# Side-chain substitutions in a minibinder against an RNA helicase

The target is an ATP-dependent RNA helicase from Gammaproteobacteria, possibly a single domain of it.

Target sequence: MRPARQPLLPLAAEMATLCIDGGKKAKMRPGDILGALTGDIGLDGADIGKINVHPMHVYVAVRQAVAQKACKQLQNGKIKGKSCRVRLLK

Starting sequence of the 92-residue minibinder: SRLRRLVRAIRRAFRALLRAFPELRPNADGLERSLVESAEELDAQSGESEAEILREMADIAVDVLEGQFEGQISKADLREMRRIMRRELRKQ

Computed backbone of the complex, before any changes:
Amino acid sequence: MRPARQPLLPLAAEMATLCIDGGKKAKMRPGDILGALTGDIGLDGADIGKINVHPMHVYVAVRQAVAQKACKQLQNGKIKGKSCRVRLLK
Amino acid sequence: SRLRRLVRAIRRAFRALLRAFPELRPNADGLERSLVESAEELDAQSGESEAEILREMADIAVDVLEGQFEGQISKADLREMRRIMRRELRKQ
Repeated sequence: MRPARQPLLPLAAEMATLCIDGGKKAKMRPGDILGALTGDIGLDGADIGKINVHPMHVYVAVRQAVAQKACKQLQNGKIKGKSCRVRLLK
Repeated sequence: SRLRRLVRAIRRAFRALLRAFPELRPNADGLERSLVESAEELDAQSGESEAEILREMADIAVDVLEGQFEGQISKADLREMRRIMRRELRKQ
């Protein structure tokens, strides 16, 4: 039931994905992640996309331009008082 | 091994996804590789069943693609992507 076919991908995706160890089992919520990124690290909220919390991981879309900074600084910080492994999905 | 079965299922699911949505191909190779790494981690650490791990892989794949293309993929297409991934991974 799709309308007339629309181009799905006019450009390459602009967002990178961070994978943060923890997830629901570490009682992480999207707000915990957003707060760390915008407050502690100081990223603009416009550079942060969907935050998806899974049982053992959180996946966060971030603009490519800030992806390396976000990954590095989250690795050096704490979420809910705990240091977390963070990696950038390629 | 269980890990080998997980990897085979992930690759099969991606082939089906790209058959239905060839536009995703530029992003697929890196994502597939990342999902294999995530499956290895879940297999080693979680104690979850193979079926639970594969369902998570399907949901992760679609969630990550949705996030990478933020707003560019319709909800109907996202539902179809998730249906394809879950169905193919469930065939394990």

The site spans target strands bearing Met15, Thr17, Lys50, Asn52, His54, His57 and Tyr59, and loops bearing Leu11, Glu14, Met56 and Leu89. The binder faces it mainly with helices 2 and 3. All structures and binding outcomes here are computed, not measured.

1. The first step is p.Gln68Leu, in helix 3, where the glutamine hydrogen-bonds to target Thr17. Incorporating it is predicted to leave affinity about the same, so the starting design stays. Leucine rests against target Ala16, and this nonpolar contact may offset the lost bond.

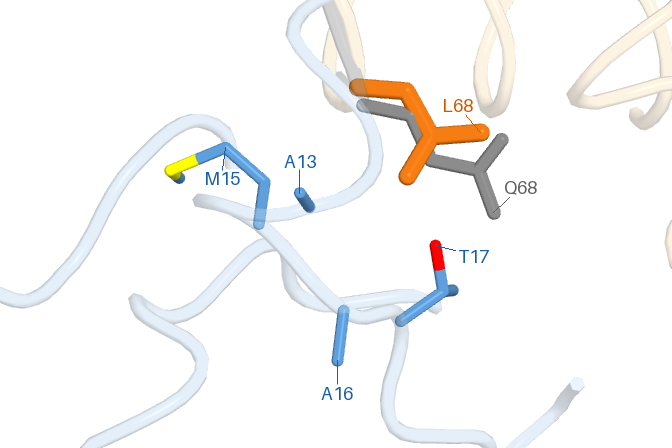
Binder p.Gln68Leu near target Ala13, Met15, Ala16 and Thr17, with the old side chain gray, the new one orange and target residues blue. In every panel, a dashed line is a polar contact in that particular model; a bond that most other predictions lack is treated as absent in the text.

2. With p.Gly67Phe, a ring replaces a helix 3 glycine that grazes target Met15, Lys50 and Ala61. Our calculations indicate that this strongly disfavors complex formation. The ring meets target Lys50, Asn52, Tyr59, Val60 and Ala61, but binder Val64 and Gln68 both lose target Thr17. The added bulk probably wedges the helix out of place.

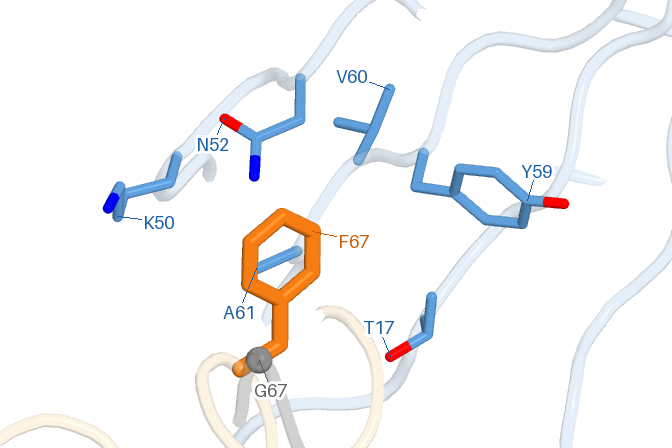
Binder p.Gly67Phe with target Thr17, Lys50, Asn52, Tyr59, Val60 and Ala61.

3. Next, p.Gln68Glu puts a carboxylate in place of the amide that bonds to target Thr17. The modelled binder plausibly binds better, and it becomes the best design so far. Glutamate keeps the bond, packs against Thr17 and adds backbone-to-backbone hydrogen bonds with target Glu14 and Met15. This closer seating seems to outweigh a lost salt bridge between binder Glu41 and target Arg87.

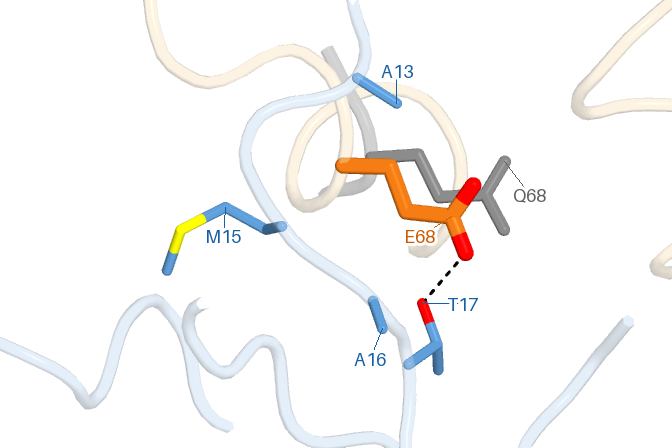
Binder p.Gln68Glu with target Ala13, Met15, Ala16 and Thr17.

4. This step pairs p.Glu56Arg and p.Phe69Leu in helix 3. Glu56 hydrogen-bonds to target His54 and touches Pro55, while Phe69 lies on target Leu11, Ala12 and Ala13. The prediction flags the pair as probably far looser than the best design so far. No reliable bound arrangement emerges, so contacts cannot show whether the charge reversal or the lost ring is responsible.

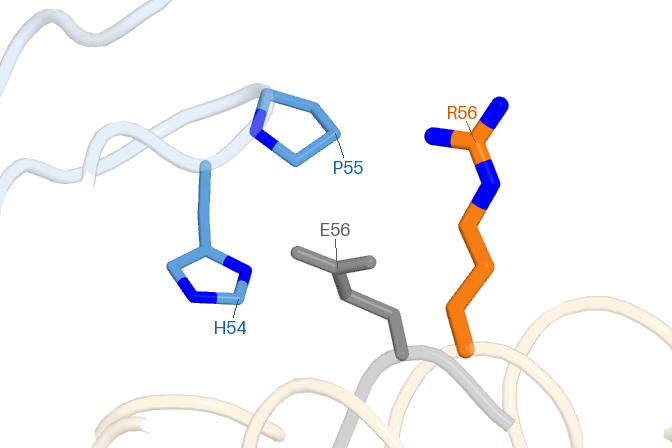
Binder p.Glu56Arg, overlaid on the earlier design's pose, with target His54 and Pro55.

5. Here p.Phe69Leu comes with p.Asp77Tyr. Phe69 covers target Leu11 to Ala13, and Asp77, in helix 4, skims target Arg2 and Arg5. The computed interaction keeps roughly its strength, and neither substitution is carried forward. Leucine retains target Leu11, while tyrosine makes only glancing contacts. This casts suspicion on p.Glu56Arg in step 4, although that substitution is not tested alone.

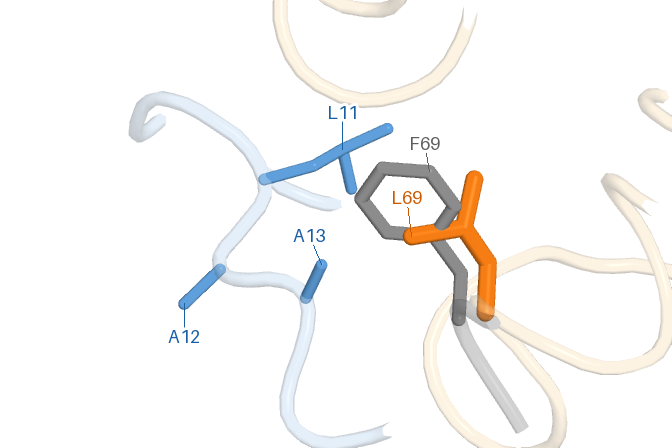
Binder p.Phe69Leu with target Leu11, Ala12 and Ala13.

6. In helix 2, p.Ser34Val replaces a serine lying against target Leu89. The variant's predicted affinity decreases. Valine touches the same leucine, so the contacts leave the drop unexplained. One possibility is that its branched side chain fits this helical position poorly.

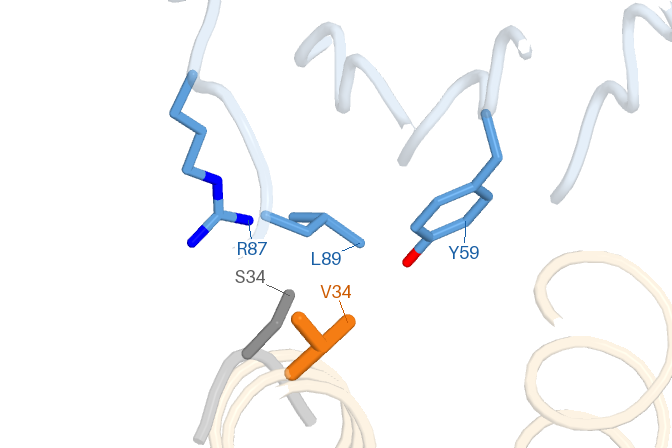
Binder p.Ser34Val with target Tyr59, Arg87 and Leu89.

7. Two aromatics enter with p.Asp63Tyr and p.Ala76Trp. Asp63, in helix 3, touches target Asn52 and hydrogen-bonds to His54, whereas Ala76, in helix 4, has no lasting target contact. Incorporating both is expected to reduce affinity sharply. Tyrosine contacts target Lys50, Asn52 and His54 without the hydrogen bond, tryptophan reaches target Arg2, and helix 2 contacts rearrange. Losing the short polar partner of His54 may matter, but the two effects cannot be separated.

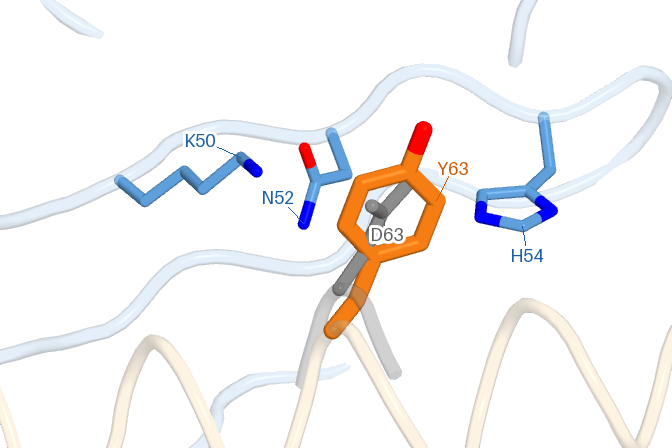
Binder p.Asp63Tyr with target Lys50, Asn52 and His54.

8. The substitution p.Phe69Pro replaces the helix 3 ring that rests on target Leu11, Ala12 and Ala13. Our calculations indicate that it heavily disfavors complex formation. The binder cannot be placed with confidence. Proline lacks a backbone amide hydrogen and may distort the helix beside binder Glu68, a problem leucine would not pose.

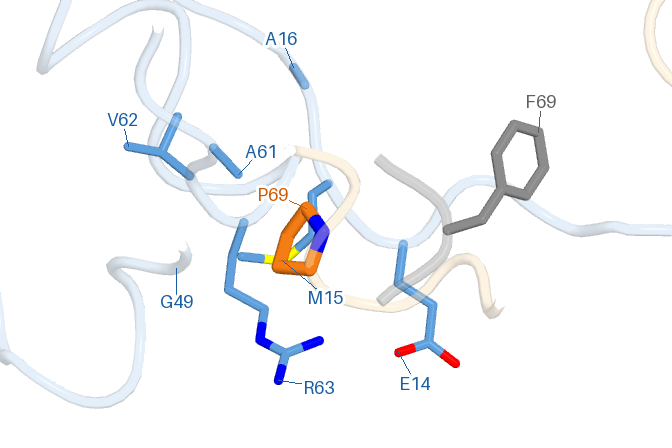
Binder p.Phe69Pro, overlaid on the earlier design's pose, with target residues including Glu14, Met15 and Ala16.

9. With p.Glu23Val, helix 2 exchanges a glutamate that forms a salt bridge with target Arg5 and touches Leu11. The modelled binder plausibly binds about the same, so glutamate stays. Valine nestles against target Leu9 and Leu11, apparently trading charge pairing for nonpolar contact of similar worth.

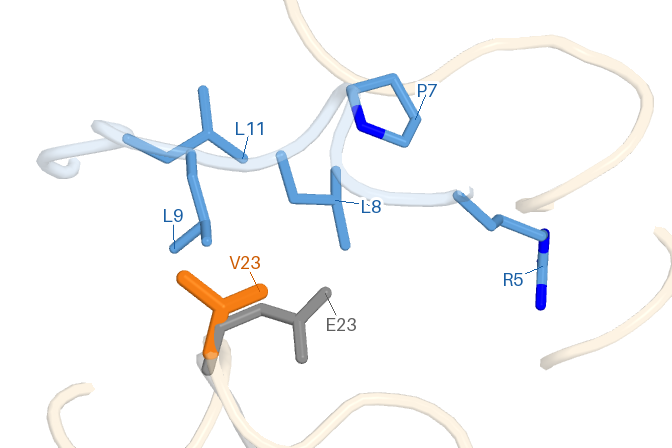
Binder p.Glu23Val with target Arg5, Pro7, Leu8, Leu9 and Leu11.

10. Also in helix 2, p.Leu42Arg replaces a leucine that leans on target Met56. The prediction flags it as probably indistinguishable from the best design so far, and it is not kept. Arginine only brushes Met56, suggesting that the leucine's contact contributes little.

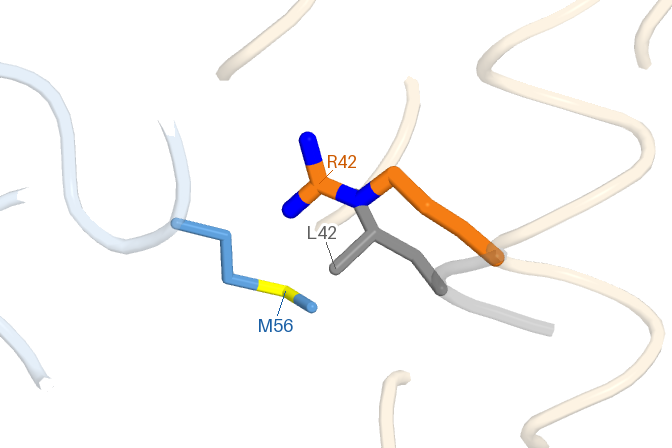
Binder p.Leu42Arg with target Met56.

11. The substitution p.Glu68Asn shortens and neutralizes the residue that bonds to target Thr17 and to the backbone of Glu14 and Met15. The computed interaction loses strength. Asparagine keeps those hydrogen bonds but no longer packs against Thr17. Since glutamine and leucine also trail glutamate, reach and charge together may be what suits this position.

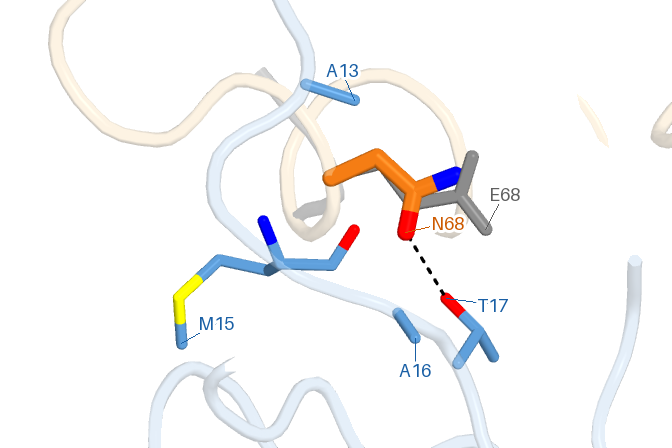
Binder p.Glu68Asn with target Ala13, Met15, Ala16 and Thr17.

12. Helix 2 receives p.Ser38Trp and p.Glu41Trp. Ser38 scarcely reaches target His57 and Tyr59, while Glu41 hydrogen-bonds to target His57 and sits near the like-charged Asp21. Predicted affinity decreases greatly. Trp38 lies on target His57 and Tyr59, and Trp41 on target Met56 and His57. The hydrogen bond is gone, and two large rings may crowd this patch, though neither can be blamed alone.

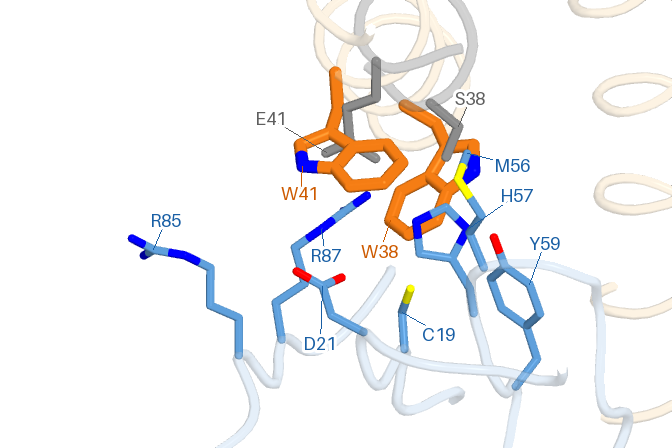
Binder p.Ser38Trp and p.Glu41Trp with target residues including Asp21, Met56, His57 and Tyr59.

13. This step combines p.Ser38Tyr and p.Glu70Asn. Ser38 grazes target His57 and Tyr59, while Glu70, in a loop, forms a salt bridge with target Arg63 but lies near target Glu14. Incorporating both is predicted to boost affinity, making this the best design so far. Tyrosine packs against target Met56 and His57, and asparagine hydrogen-bonds to target Glu14 and touches Met15. Added packing, relief of charge repulsion or both may outweigh the contacts lost by binder Ser34, Leu42 and Glu56.

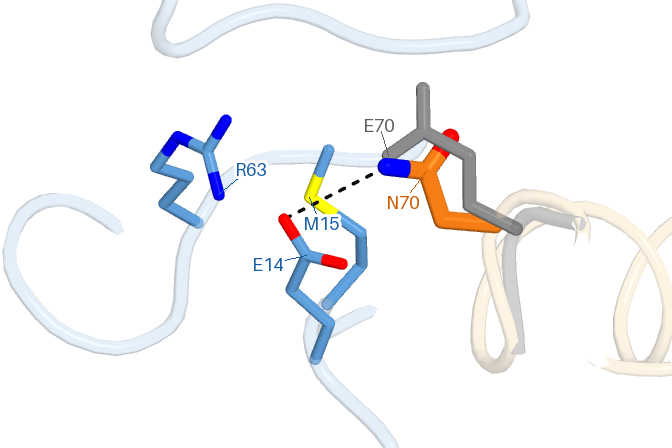
Binder p.Glu70Asn with target Glu14, Met15 and Arg63.

14. Now p.Ser34Val accompanies p.Ile60Pro. Ser34 at this point only skims target Arg87 and Leu89, and Ile60, in helix 3, sits on target His54 and Tyr59. Our calculations indicate that the pair strongly disfavors complex formation. Valine meets Leu89, while proline keeps His54 but loses Tyr59. A mid-helix proline probably disturbs the binding face, although valine may share the cost.

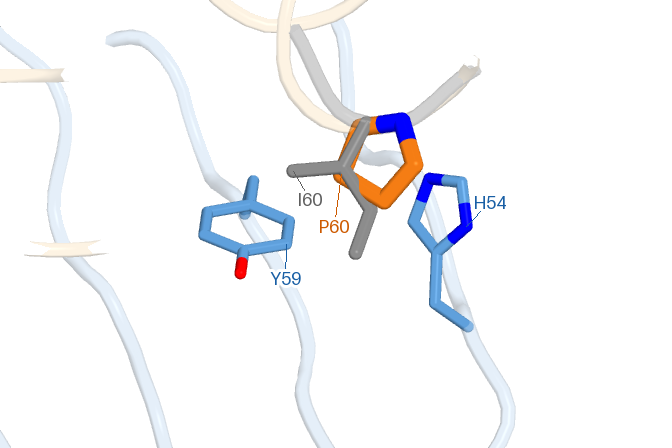
Binder p.Ile60Pro with target His54 and Tyr59.

15. The substitution p.Ala44Glu adds charge at a helix 2 position with no persistent target contact. With it in place, the modelled binder plausibly binds about the same, and alanine stays. Glutamate finds no steady partner either, which likely explains the result.

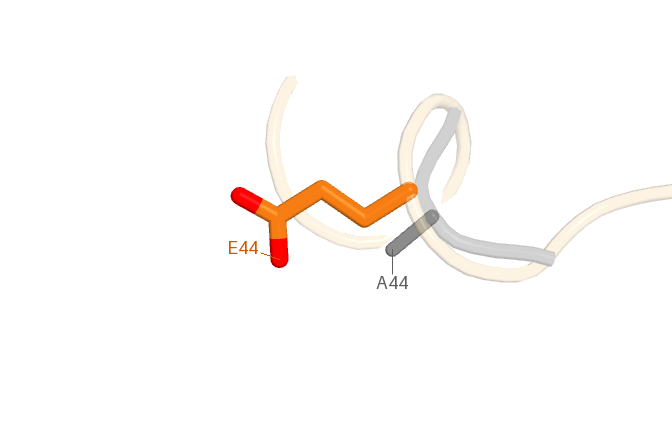
Binder p.Ala44Glu, with no target residue close enough to be drawn.

16. Here p.Val64Ile joins p.Ile73Leu. Val64, in helix 3, fits against target Thr17, Tyr59 and Leu89, while Ile73, in a loop, makes no stable target contact. The prediction flags the pair as probably looser than the best design so far. Ile64 loses target Leu89, and Leu73 just brushes target Leu11. A poorer fit at position 64 is plausible, but no variant isolates it.

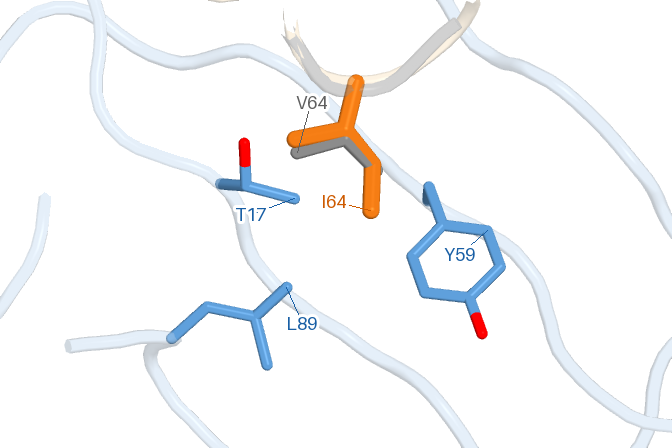
Binder p.Val64Ile with target Thr17, Tyr59 and Leu89.

17. On its own, p.Ser34Val replaces the serine that lightly touches target Arg87 and Leu89. The computed interaction loses strength against the best design so far. Valine packs against Leu89, so, as in step 6, the contacts do not explain the loss.

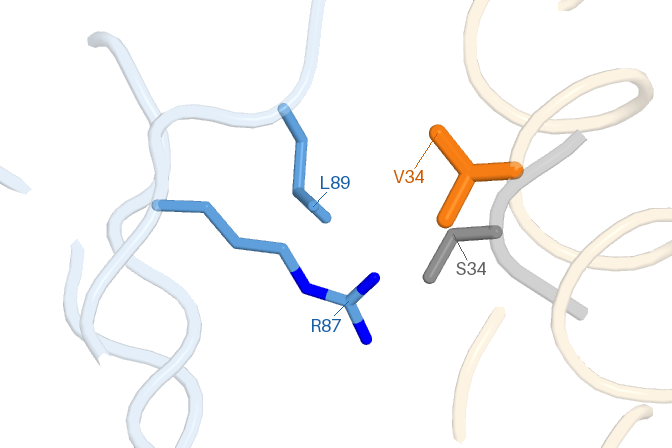
Binder p.Ser34Val with target Arg87 and Leu89.

The best design overall comes from step 13 and carries p.Ser38Tyr, p.Gln68Glu and p.Glu70Asn. It is predicted to bind far better than the starting design, with a confidently modelled interface.

Final sequence: SRLRRLVRAIRRAFRALLRAFPELRPNADGLERSLVEYAEELDAQSGESEAEILREMADIAVDVLEGEFNGQISKADLREMRRIMRRELRKQ

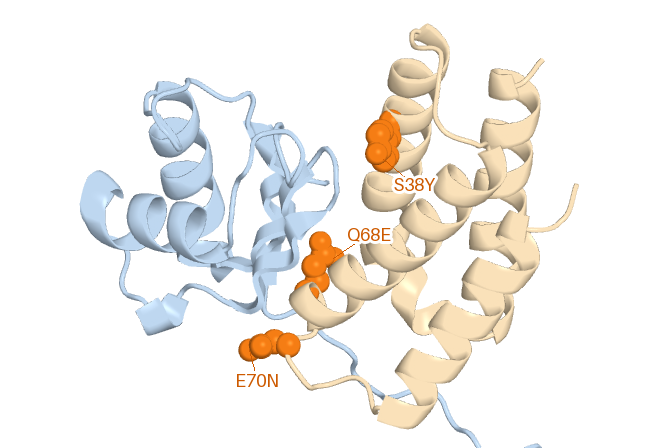
The whole final complex, with the target pale blue, the binder pale orange and side chains that differ from the start as orange spheres.

Against this target, the predictions favor an unbroken helix 3 seated closely on the strands. On the binder, that means nonpolar Ile60 and Val64 over target Tyr59, a short polar Asp63 beside target His54, and a tiny Gly67. Glutamate at 68, engaging target Thr17 and the nearby backbone, is the one gain traced to a single substitution. Position 69 appears to suit a nonpolar side chain, with leucine seemingly tolerated. Tyr38 against target Met56 and His57, and neutral Asn70 beside target Glu14, are favored as a pair. Around the rim, acidic binder residues meet target Arg5, Lys25, Lys50, Arg85 and Arg87, and binder positions 23, 42 and 44 accept the substitutions tried.

The predictions disfavor a bulky ring at binder position 67, proline at 69, asparagine at 68 and valine at 34. On the weaker evidence of paired substitutions, they also argue against arginine at 56, proline at 60, tyrosine at 63, isoleucine at 64 and tryptophans at both 38 and 41.